User: An arginine on one of the target's strands holds both backbone and side-chain atoms of my nanobody's CDR1. The target is a pseudouridine synthase RsuA/RluA-like domain-containing protein from unclassified Candidatus Omnitrophota.

Target: MDKAAGLLTIATPKKEKYTLSSLLNAYPAHRLDREASGLILFARTKKLRQILMEEFRCRRVKKRYIAFVQGALDQKNGTIARDVKDNPYEPAKPAVTKYRVIEARNGFSVLEVVPVSGRTNQIRIHFSQLGHPLVGERRFAFARDFKIKFRRVALHAADLGFMHPLTGKTISFHSELPADMQEFLKNHS

Starting nanobody: QVQLVESGGGLVQPGGSLRLSCVDSRSLISLYDSNWYRQAPGKERELVAALISDIIIKYADSVKGRFTISRDNAKNTVYLQMRDLKPEDTAVYYCNLYDLETESSSPWGQGTQVTVSS

The two are predicted to dock like this:
Amino acid sequence: MDKAAGLLTIATPKKEKYTLSSLLNAYPAHRLDREASGLILFARTKKLRQILMEEFRCRRVKKRYIAFVQGALDQKNGTIARDVKDNPYEPAKPAVTKYRVIEARNGFSVLEVVPVSGRTNQIRIHFSQLGHPLVGERRFAFARDFKIKFRRVALHAADLGFMHPLTGKTISFHSELPADMQEFLKNHS
Amino acid sequence: QVQLVESGGGLVQPGGSLRLSCVDSRSLISLYDSNWYRQAPGKERELVAALISDIIIKYADSVKGRFTISRDNAKNTVYLQMRDLKPEDTAVYYCNLYDLETESSSPWGQGTQVTVSS
């Protein structure tokens, strides 16, 4: 992982039986959906973590996901701009997700996805609202309505980049598609 | 704007191989869609290969099985490995980055000439 200026990154296909914070003795700067795989950024100090959290809050961190969605989309490029609830006790808030179809397969599509905003479960909710839920989606869509199956949400946090707030250097991280999503692609032409 | 520099072209016999390189001076290639295009004399620029993240590669039908796009994030470089080259592959080759967030492409560089002749 990258060792620049007190930063630590971990790429994980899913969360297992241990807490990354305690194993790394480091502080997570953001969260990743429990069923999603990919990059989580950690800071070695609480002060750096607070600085990085502000970068995420202000949308100064560029993020890219790879997602598999059910069916074929009408548009090769698109923007989903619909309100999303962070929790059931608060009103829905504006959220924007941009996507590009990388490849249309039989029964599903492979997408590049950029969340312009950072609402809880935004990508999952937006694609369900679009009528093309993520492959493996069971919370925001009925899995029985869709033929293509997966053991989790087929969503991977593949790329993360920003200007380091203390050094001024541009920094990026990449996580390769995990084995389960790679095998899925091999088994579904 | 990014500053892309293509290299690795040259004169090669049919059946030969070349590896083209494209370097991004800004060190952020993993955040962009990487593309190789080519333009033969008197023809329009055409997409040859596209790499979106590490998992999706698109190739023009004319180059499938012969060309491979890849990248090295540590070196901030995109590659096009060309094998079994044919005279119809003769062109100036250009790389280009696309940013889905801003929906914009990098400016074209000078390109690198590939000439396949006996």

How do they fit together?

Expert: The structures are modelled, and every effect on binding is estimated from them without experimental testing. Numbering runs sequentially along each chain, not by an antibody scheme.

That arginine, target Arg64, hydrogen-bonds to the CDR1 backbone and, like target Arg100, forms a salt bridge with nanobody Asp33. CDR2 covers a hydrophobic patch around target Ile66 and Ile102, while acidic CDR3 residues pair with target Lys62 and Lys98.

User: Nanobody Ser30 makes a backbone hydrogen bond to target Arg64, and Leu100 rests against target Lys98, Tyr99, Arg100, Glu112 and Val114. Should aspartate in place of Ser30 and lysine in place of Leu100 go into affinity maturation?

Expert: No; they are predicted to undermine binding severely, so the starting design remains the baseline. The variant has no reliable placement on the target. Lysine may be repelled by target Lys98 and Arg100, though either substitution could be responsible.

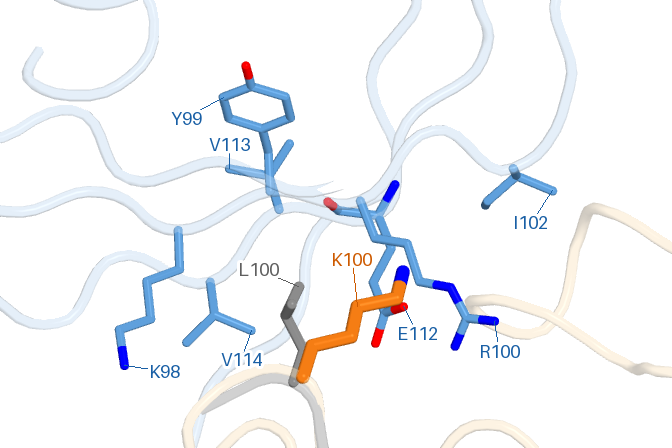
Lysine (orange) in place of Leu100 (gray), overlaid on the earlier pose, with target residues including Lys98, Arg100 and Val114 in blue. Throughout, dashed lines are the polar contacts of just the one model drawn; the description keeps to bonds found in a majority of the models.

User: Nanobody Leu28 touches target Thr170, while Ile57 has no consistent partner. With valine in place of Leu28 and methionine in place of Ile57, is binding tightened or loosened?

Expert: Tightened, by the look of the prediction, and this becomes the baseline. Val28 still touches target Thr170, and Met57 has no steady contact. Nanobody Ser30 and Leu31 now reach target Ser172, with Leu31 leaving target Asp159 and Leu160, and nanobody Ile55 meets target His174. The shorter valine may let CDR1 settle differently, but the two substitutions cannot be separated.

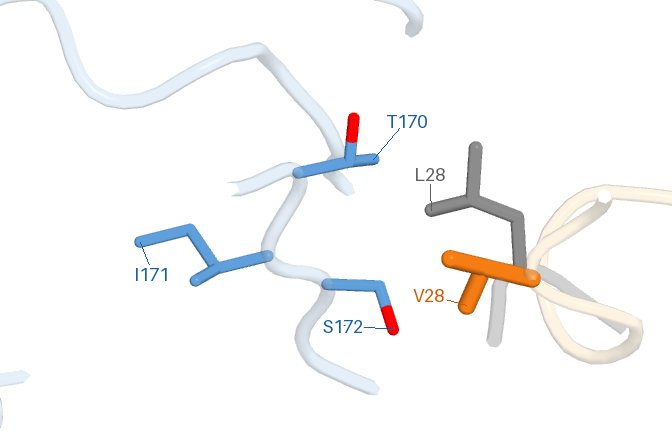
Valine in place of Leu28, beside target Thr170, Ile171 and Ser172.

User: Nanobody Ile56 leans on target Ile102, and Leu100 on the patch around target Glu112 and Val114. Does a variant with phenylalanine in place of Ile56 and glutamate in place of Leu100 bind less well than the baseline?

Expert: Yes, far less well in the prediction. No dependable complex emerges. Glutamate may be costly to bury beside target Glu112, and the ring could crowd CDR2.

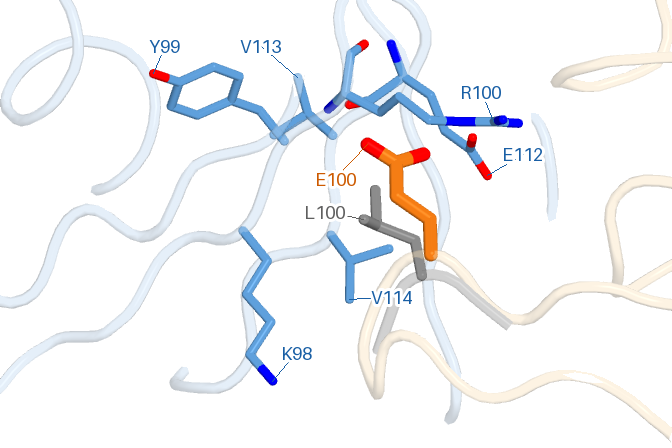
Glutamate in place of Leu100, overlaid on the earlier pose near target Arg100, Glu112 and Val114.

User: Nanobody Lys58 hydrogen-bonds to the backbone of target Ile102. Nanobody Glu101 has a salt bridge to target Lys62, a backbone hydrogen bond to Lys98 and contact with Val114. Good or bad for binding: glutamate in place of Lys58 and glutamine in place of Glu101?

Expert: Bad, by a large predicted margin, and the binding geometry becomes uncertain. Glutamine cannot form the salt bridge, and glutamate cannot donate lysine's hydrogen bond, so both losses may matter.

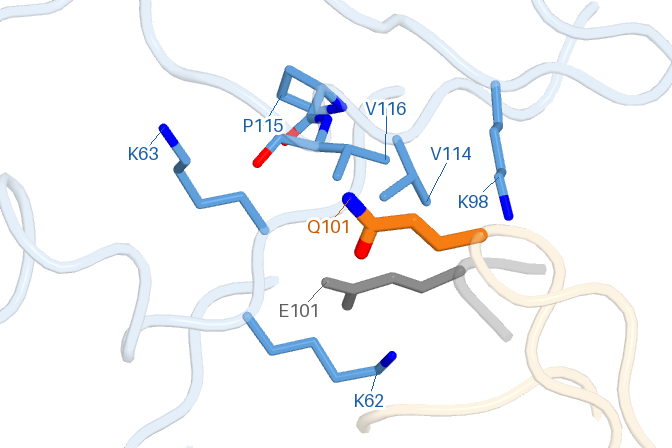
Glutamine in place of Glu101, overlaid on the earlier pose near target Lys62, Lys98 and Val114.

User: Take leucine in place of Ile56, which touches target Ile102, and glutamine in place of Leu100, which covers target Tyr99 and its neighbours. Does this variant show enhanced affinity over the baseline?

Expert: No, predicted affinity is greatly diminished, with no trustworthy pose. Even a neutral polar group may be a poor replacement for leucine's hydrophobic surface, although the altered branching at nanobody position 56 could contribute.

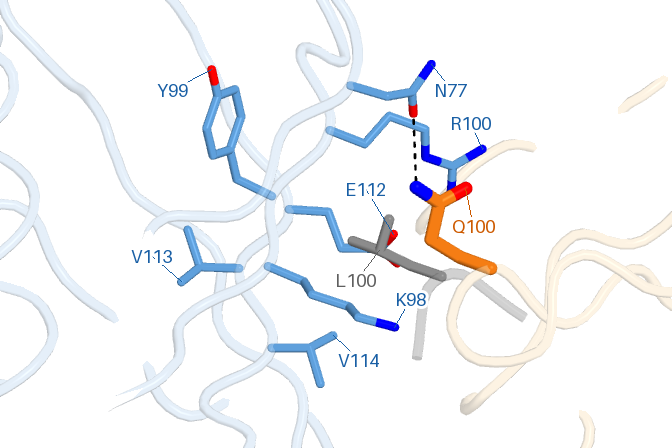
Glutamine in place of Leu100, with target Lys98, Tyr99, Arg100 and Val114.

User: Nanobody Leu31 nestles against target Lys62, Gly161 and Ser172, and Asp54 against target His174. Should arginine in place of both Leu31 and Asp54 go into affinity maturation?

Expert: No; the pair is expected to undermine binding badly. The model cannot place this variant with confidence. Arginine at position 31 would bring a long, positive side chain close to target Lys62, a plausible cause.

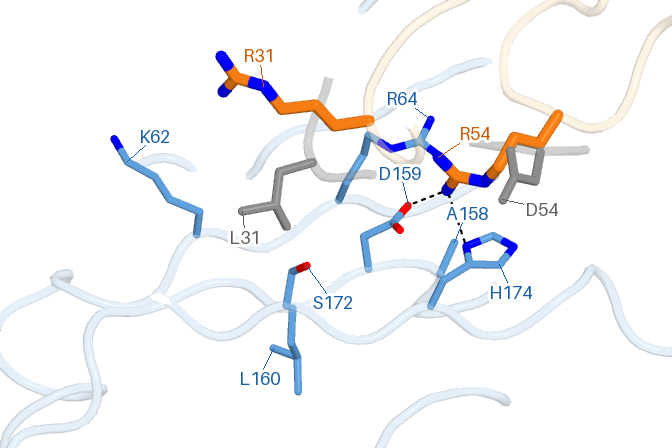
Arginines in place of Leu31 and Asp54, with target Lys62, Arg64, Asp159 and His174.

User: Nanobody Ile52 contacts target Ile102 and Glu112, and Lys58 bonds to that target isoleucine's backbone. With phenylalanine in place of Ile52 and aspartate in place of Lys58, is binding tightened or loosened?

Expert: Loosened greatly, going by the prediction, and no clear pose remains. The ring may be too bulky. Both acidic replacements of Lys58 also fare poorly, though neither appears alone.

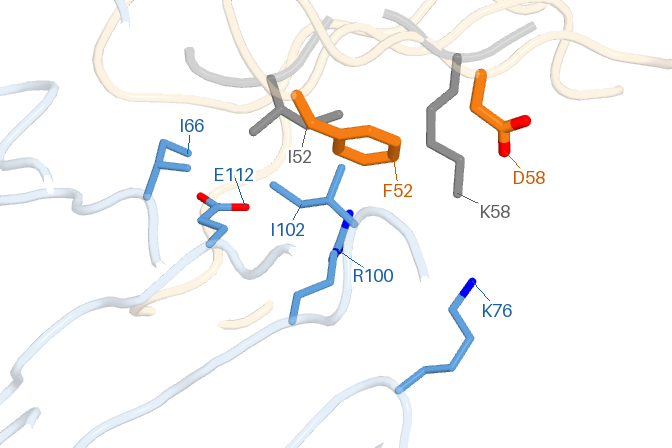
Phenylalanine in place of Ile52 and aspartate in place of Lys58, with target Ile66, Ile102 and Glu112.

User: Nanobody Ser30 hydrogen-bonds to target Arg64 and Ser172, and Ile55 lies against target His174 and Leu177. Does a variant with asparagine in place of Ser30 and leucine in place of Ile55 bind less well than the baseline?

Expert: No, it is predicted to bind far better and becomes the baseline. Asn30 keeps serine's hydrogen bonds and adds others to target Asp159 and the backbone of Phe173. Leu55 moves onto target Ile66 and Ile102, while nanobody Ile56 and Lys58 let go of Ile102. Nanobody Val28, Leu31 and Ser53 gain contact with target Ser172, Leu160 and Ile66, respectively. The amide's extra bonding, leucine's fit to the hydrophobic patch, or both could explain the gain.

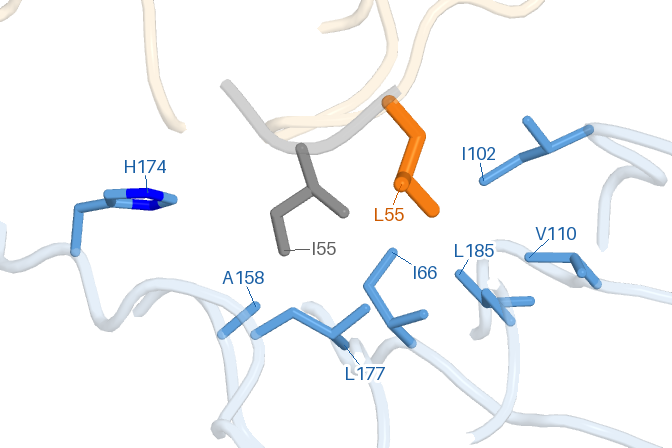
Leucine in place of Ile55, with target Ile66, Ile102, His174 and Leu177.

User: Nanobody Asp99 and Glu101 both form salt bridges with target Lys62. Good or bad for binding: glutamate in place of Asp99 and arginine in place of Glu101?

Expert: Bad, with a large computed loss. Glu99 keeps its bridge. Arg101 retains the backbone bond to target Lys98 and lies against Lys62, Val114 and Val116, but replacing an attractive charge with a repulsive one probably outweighs that packing.

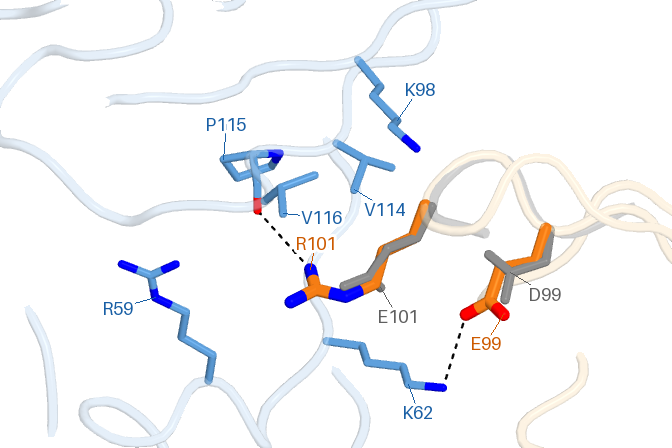
Arginine in place of Glu101 and glutamate in place of Asp99, near target Lys62, Lys98 and Val116.

User: Nanobody Asn30 bonds to target Arg64, Asp159, Ser172 and Phe173. Nanobody Tyr32 touches target Lys62 and makes a backbone bond to Arg64. Does tryptophan in place of Asn30, with alanine in place of Tyr32, enhance affinity over the baseline?

Expert: No, modelled affinity is sharply diminished, and there is no credible docked arrangement. Tryptophan probably cannot reproduce the compact amide's hydrogen bonds, while alanine removes tyrosine's packing surface.

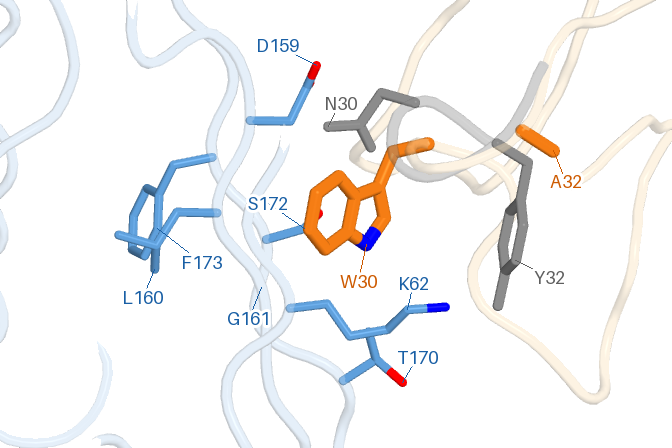
Tryptophan in place of Asn30 and alanine in place of Tyr32, with target Lys62, Asp159 and Ser172.

User: Nanobody Asp33 pairs with target Arg64 and Arg100 but sits near the like-charged Glu112, which nanobody Leu100 also touches. Should asparagine in place of Asp33 and phenylalanine in place of Leu100 go into affinity maturation?

Expert: No; in the model they undermine binding heavily. Asn33 hydrogen-bonds to target Arg64 and Glu112 but forms no salt bridges. Phe100 keeps leucine's contacts and adds target Val113, while nanobody Leu55 leaves its hydrophobic patch. Losing the charge pairing may cost more than relieving the repulsion gains, though the larger ring could also disturb the fit.

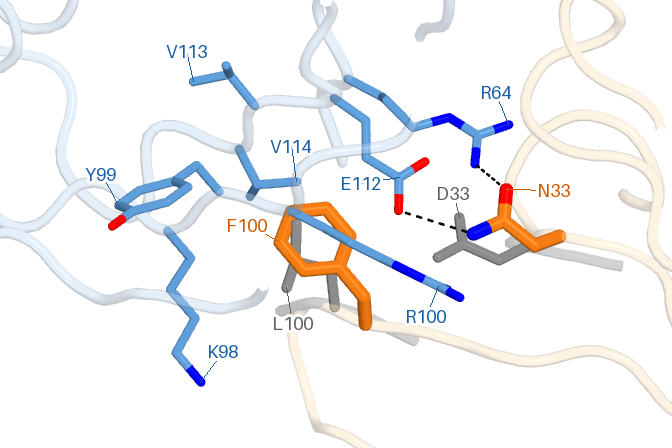
Phenylalanine in place of Leu100 and asparagine in place of Asp33, near target Arg64, Arg100 and Glu112.

User: Nanobody Tyr98 rests on target Arg100, one of Asp33's partners. With glycine in place of Asp33 and phenylalanine in place of Tyr98, is binding tightened or loosened?

Expert: Much loosened, by the look of the model. Phe98 still rests on target Arg100, but Gly33 only grazes the arginines. Nanobody Tyr32 loses its backbone bond to target Arg64, and Leu55 again shifts away. The missing carboxylate is the likelier cause, since the asparagine variant lacks it too.

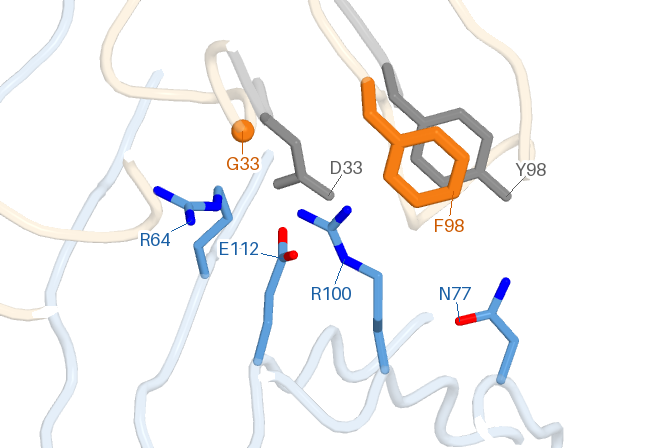
Glycine in place of Asp33 and phenylalanine in place of Tyr98, near target Arg64 and Arg100.

User: Nanobody Ser53 touches target Ile66, and Asn30 has its hydrogen bonds around target Ser172. Does a variant with arginine in place of both Asn30 and Ser53 bind less well than the baseline?

Expert: Yes, it is computed to bind much less well. Both arginines form salt bridges with target Asp159; Arg30 also bonds to target His174, and Arg53 to target Glu112. However, asparagine's network disappears, and target Arg64 trades nanobody Tyr32 and Asp33 for Asp99 and Glu101. The new salt bridges apparently cannot repay the disruption of CDR1.

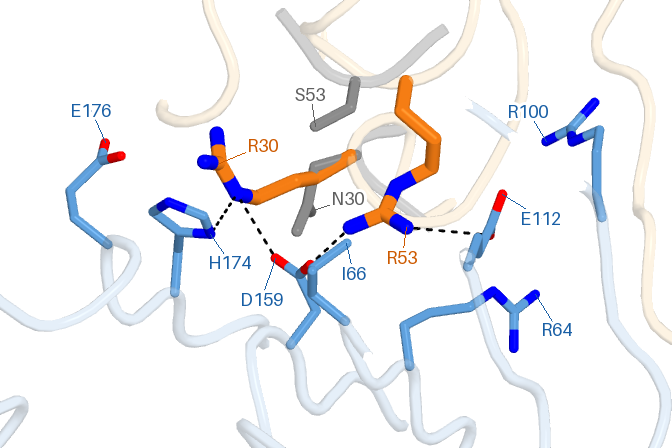
Arginines in place of Ser53 and Asn30, with the earlier nanobody overlaid on the new pose near target Arg64, Glu112 and Asp159.

User: Nanobody Leu31 fits against target Lys62, Leu160, Gly161 and Ser172. Nanobody Asp54 hydrogen-bonds to target His174 and touches Glu176. Good or bad for binding: phenylalanine in place of Leu31 and serine in place of Asp54?

Expert: Very bad, as predicted, with the nanobody's placement unresolved. Phenylalanine, like arginine, may be too large for position 31, but both variants also remove Asp54, which could matter as much.

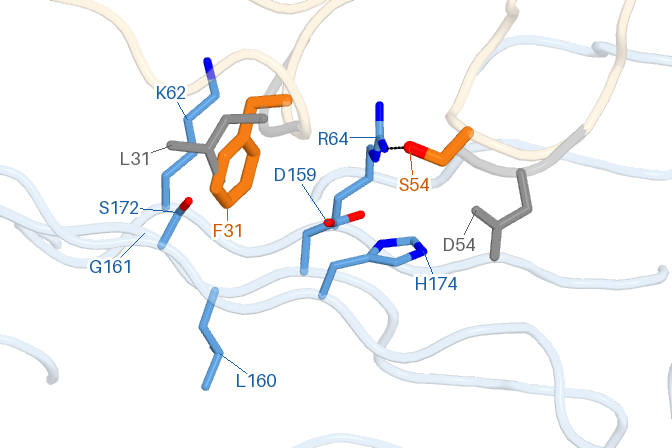
Phenylalanine in place of Leu31 and serine in place of Asp54, with target Lys62, Gly161 and His174.

User: Nanobody Tyr32 contacts target Lys62 and Arg64, and Ser53 sits against target Ile66. Does phenylalanine in place of Tyr32, with tyrosine in place of Ser53, enhance affinity over the baseline?

Expert: No, expected affinity is greatly diminished. Phe32 preserves the old contacts. Tyr53 spreads across target Arg64, Ile66, Ala158, His174 and Leu177 and hydrogen-bonds to the backbone of Ser175 and Leu177. Meanwhile, nanobody Leu55 leaves target Ile66 and Ile102 for Leu185, suggesting that the ring displaces a better-fitting neighbour.

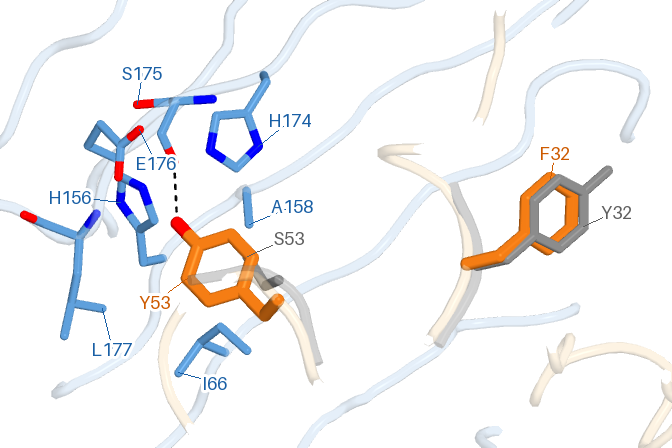
Tyrosine in place of Ser53 and phenylalanine in place of Tyr32, with target Ile66, His174, Ser175 and Leu177.

User: Which design comes out best overall?

Expert: The one carrying Val28, Asn30, Leu55 and Met57. It is predicted to bind far better than the start, with a confidently modelled interface in which Met57 now touches target Arg100 and Ile102.

Its sequence: QVQLVESGGGLVQPGGSLRLSCVDSRSVINLYDSNWYRQAPGKERELVAALISDLIMKYADSVKGRFTISRDNAKNTVYLQMRDLKPEDTAVYYCNLYDLETESSSPWGQGTQVTVSS

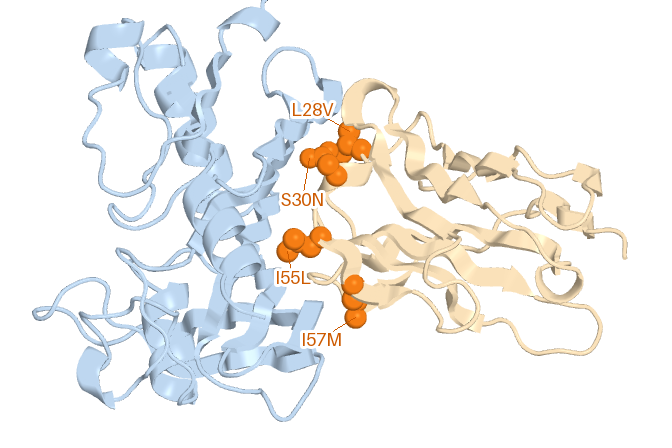
The whole final complex, with the target pale blue, the nanobody pale orange and the side chains that differ from the start as orange spheres.

User: What does this target want from a binder?

Expert: The substitutions come in pairs, so individual preferences are inferences. The predictions favor acids facing the target's basic residues: nanobody Asp33 at target Arg64 and Arg100, and nanobody Asp99 and Glu101 at target Lys62. They also favor a compact amide at nanobody position 30, bonding to target Asp159, Ser172 and Phe173.

For packing, they favor medium-sized aliphatic side chains on the nanobody: Leu31 by target Gly161, Ile52 and Leu55 around target Ile102, and Leu100 by target Val114. They disfavor removing the charge at nanobody position 33 or 101, acids at 58, polar groups at 100, and bulky residues at 30, 31, 52 or 53, even where the added bulk makes new contacts.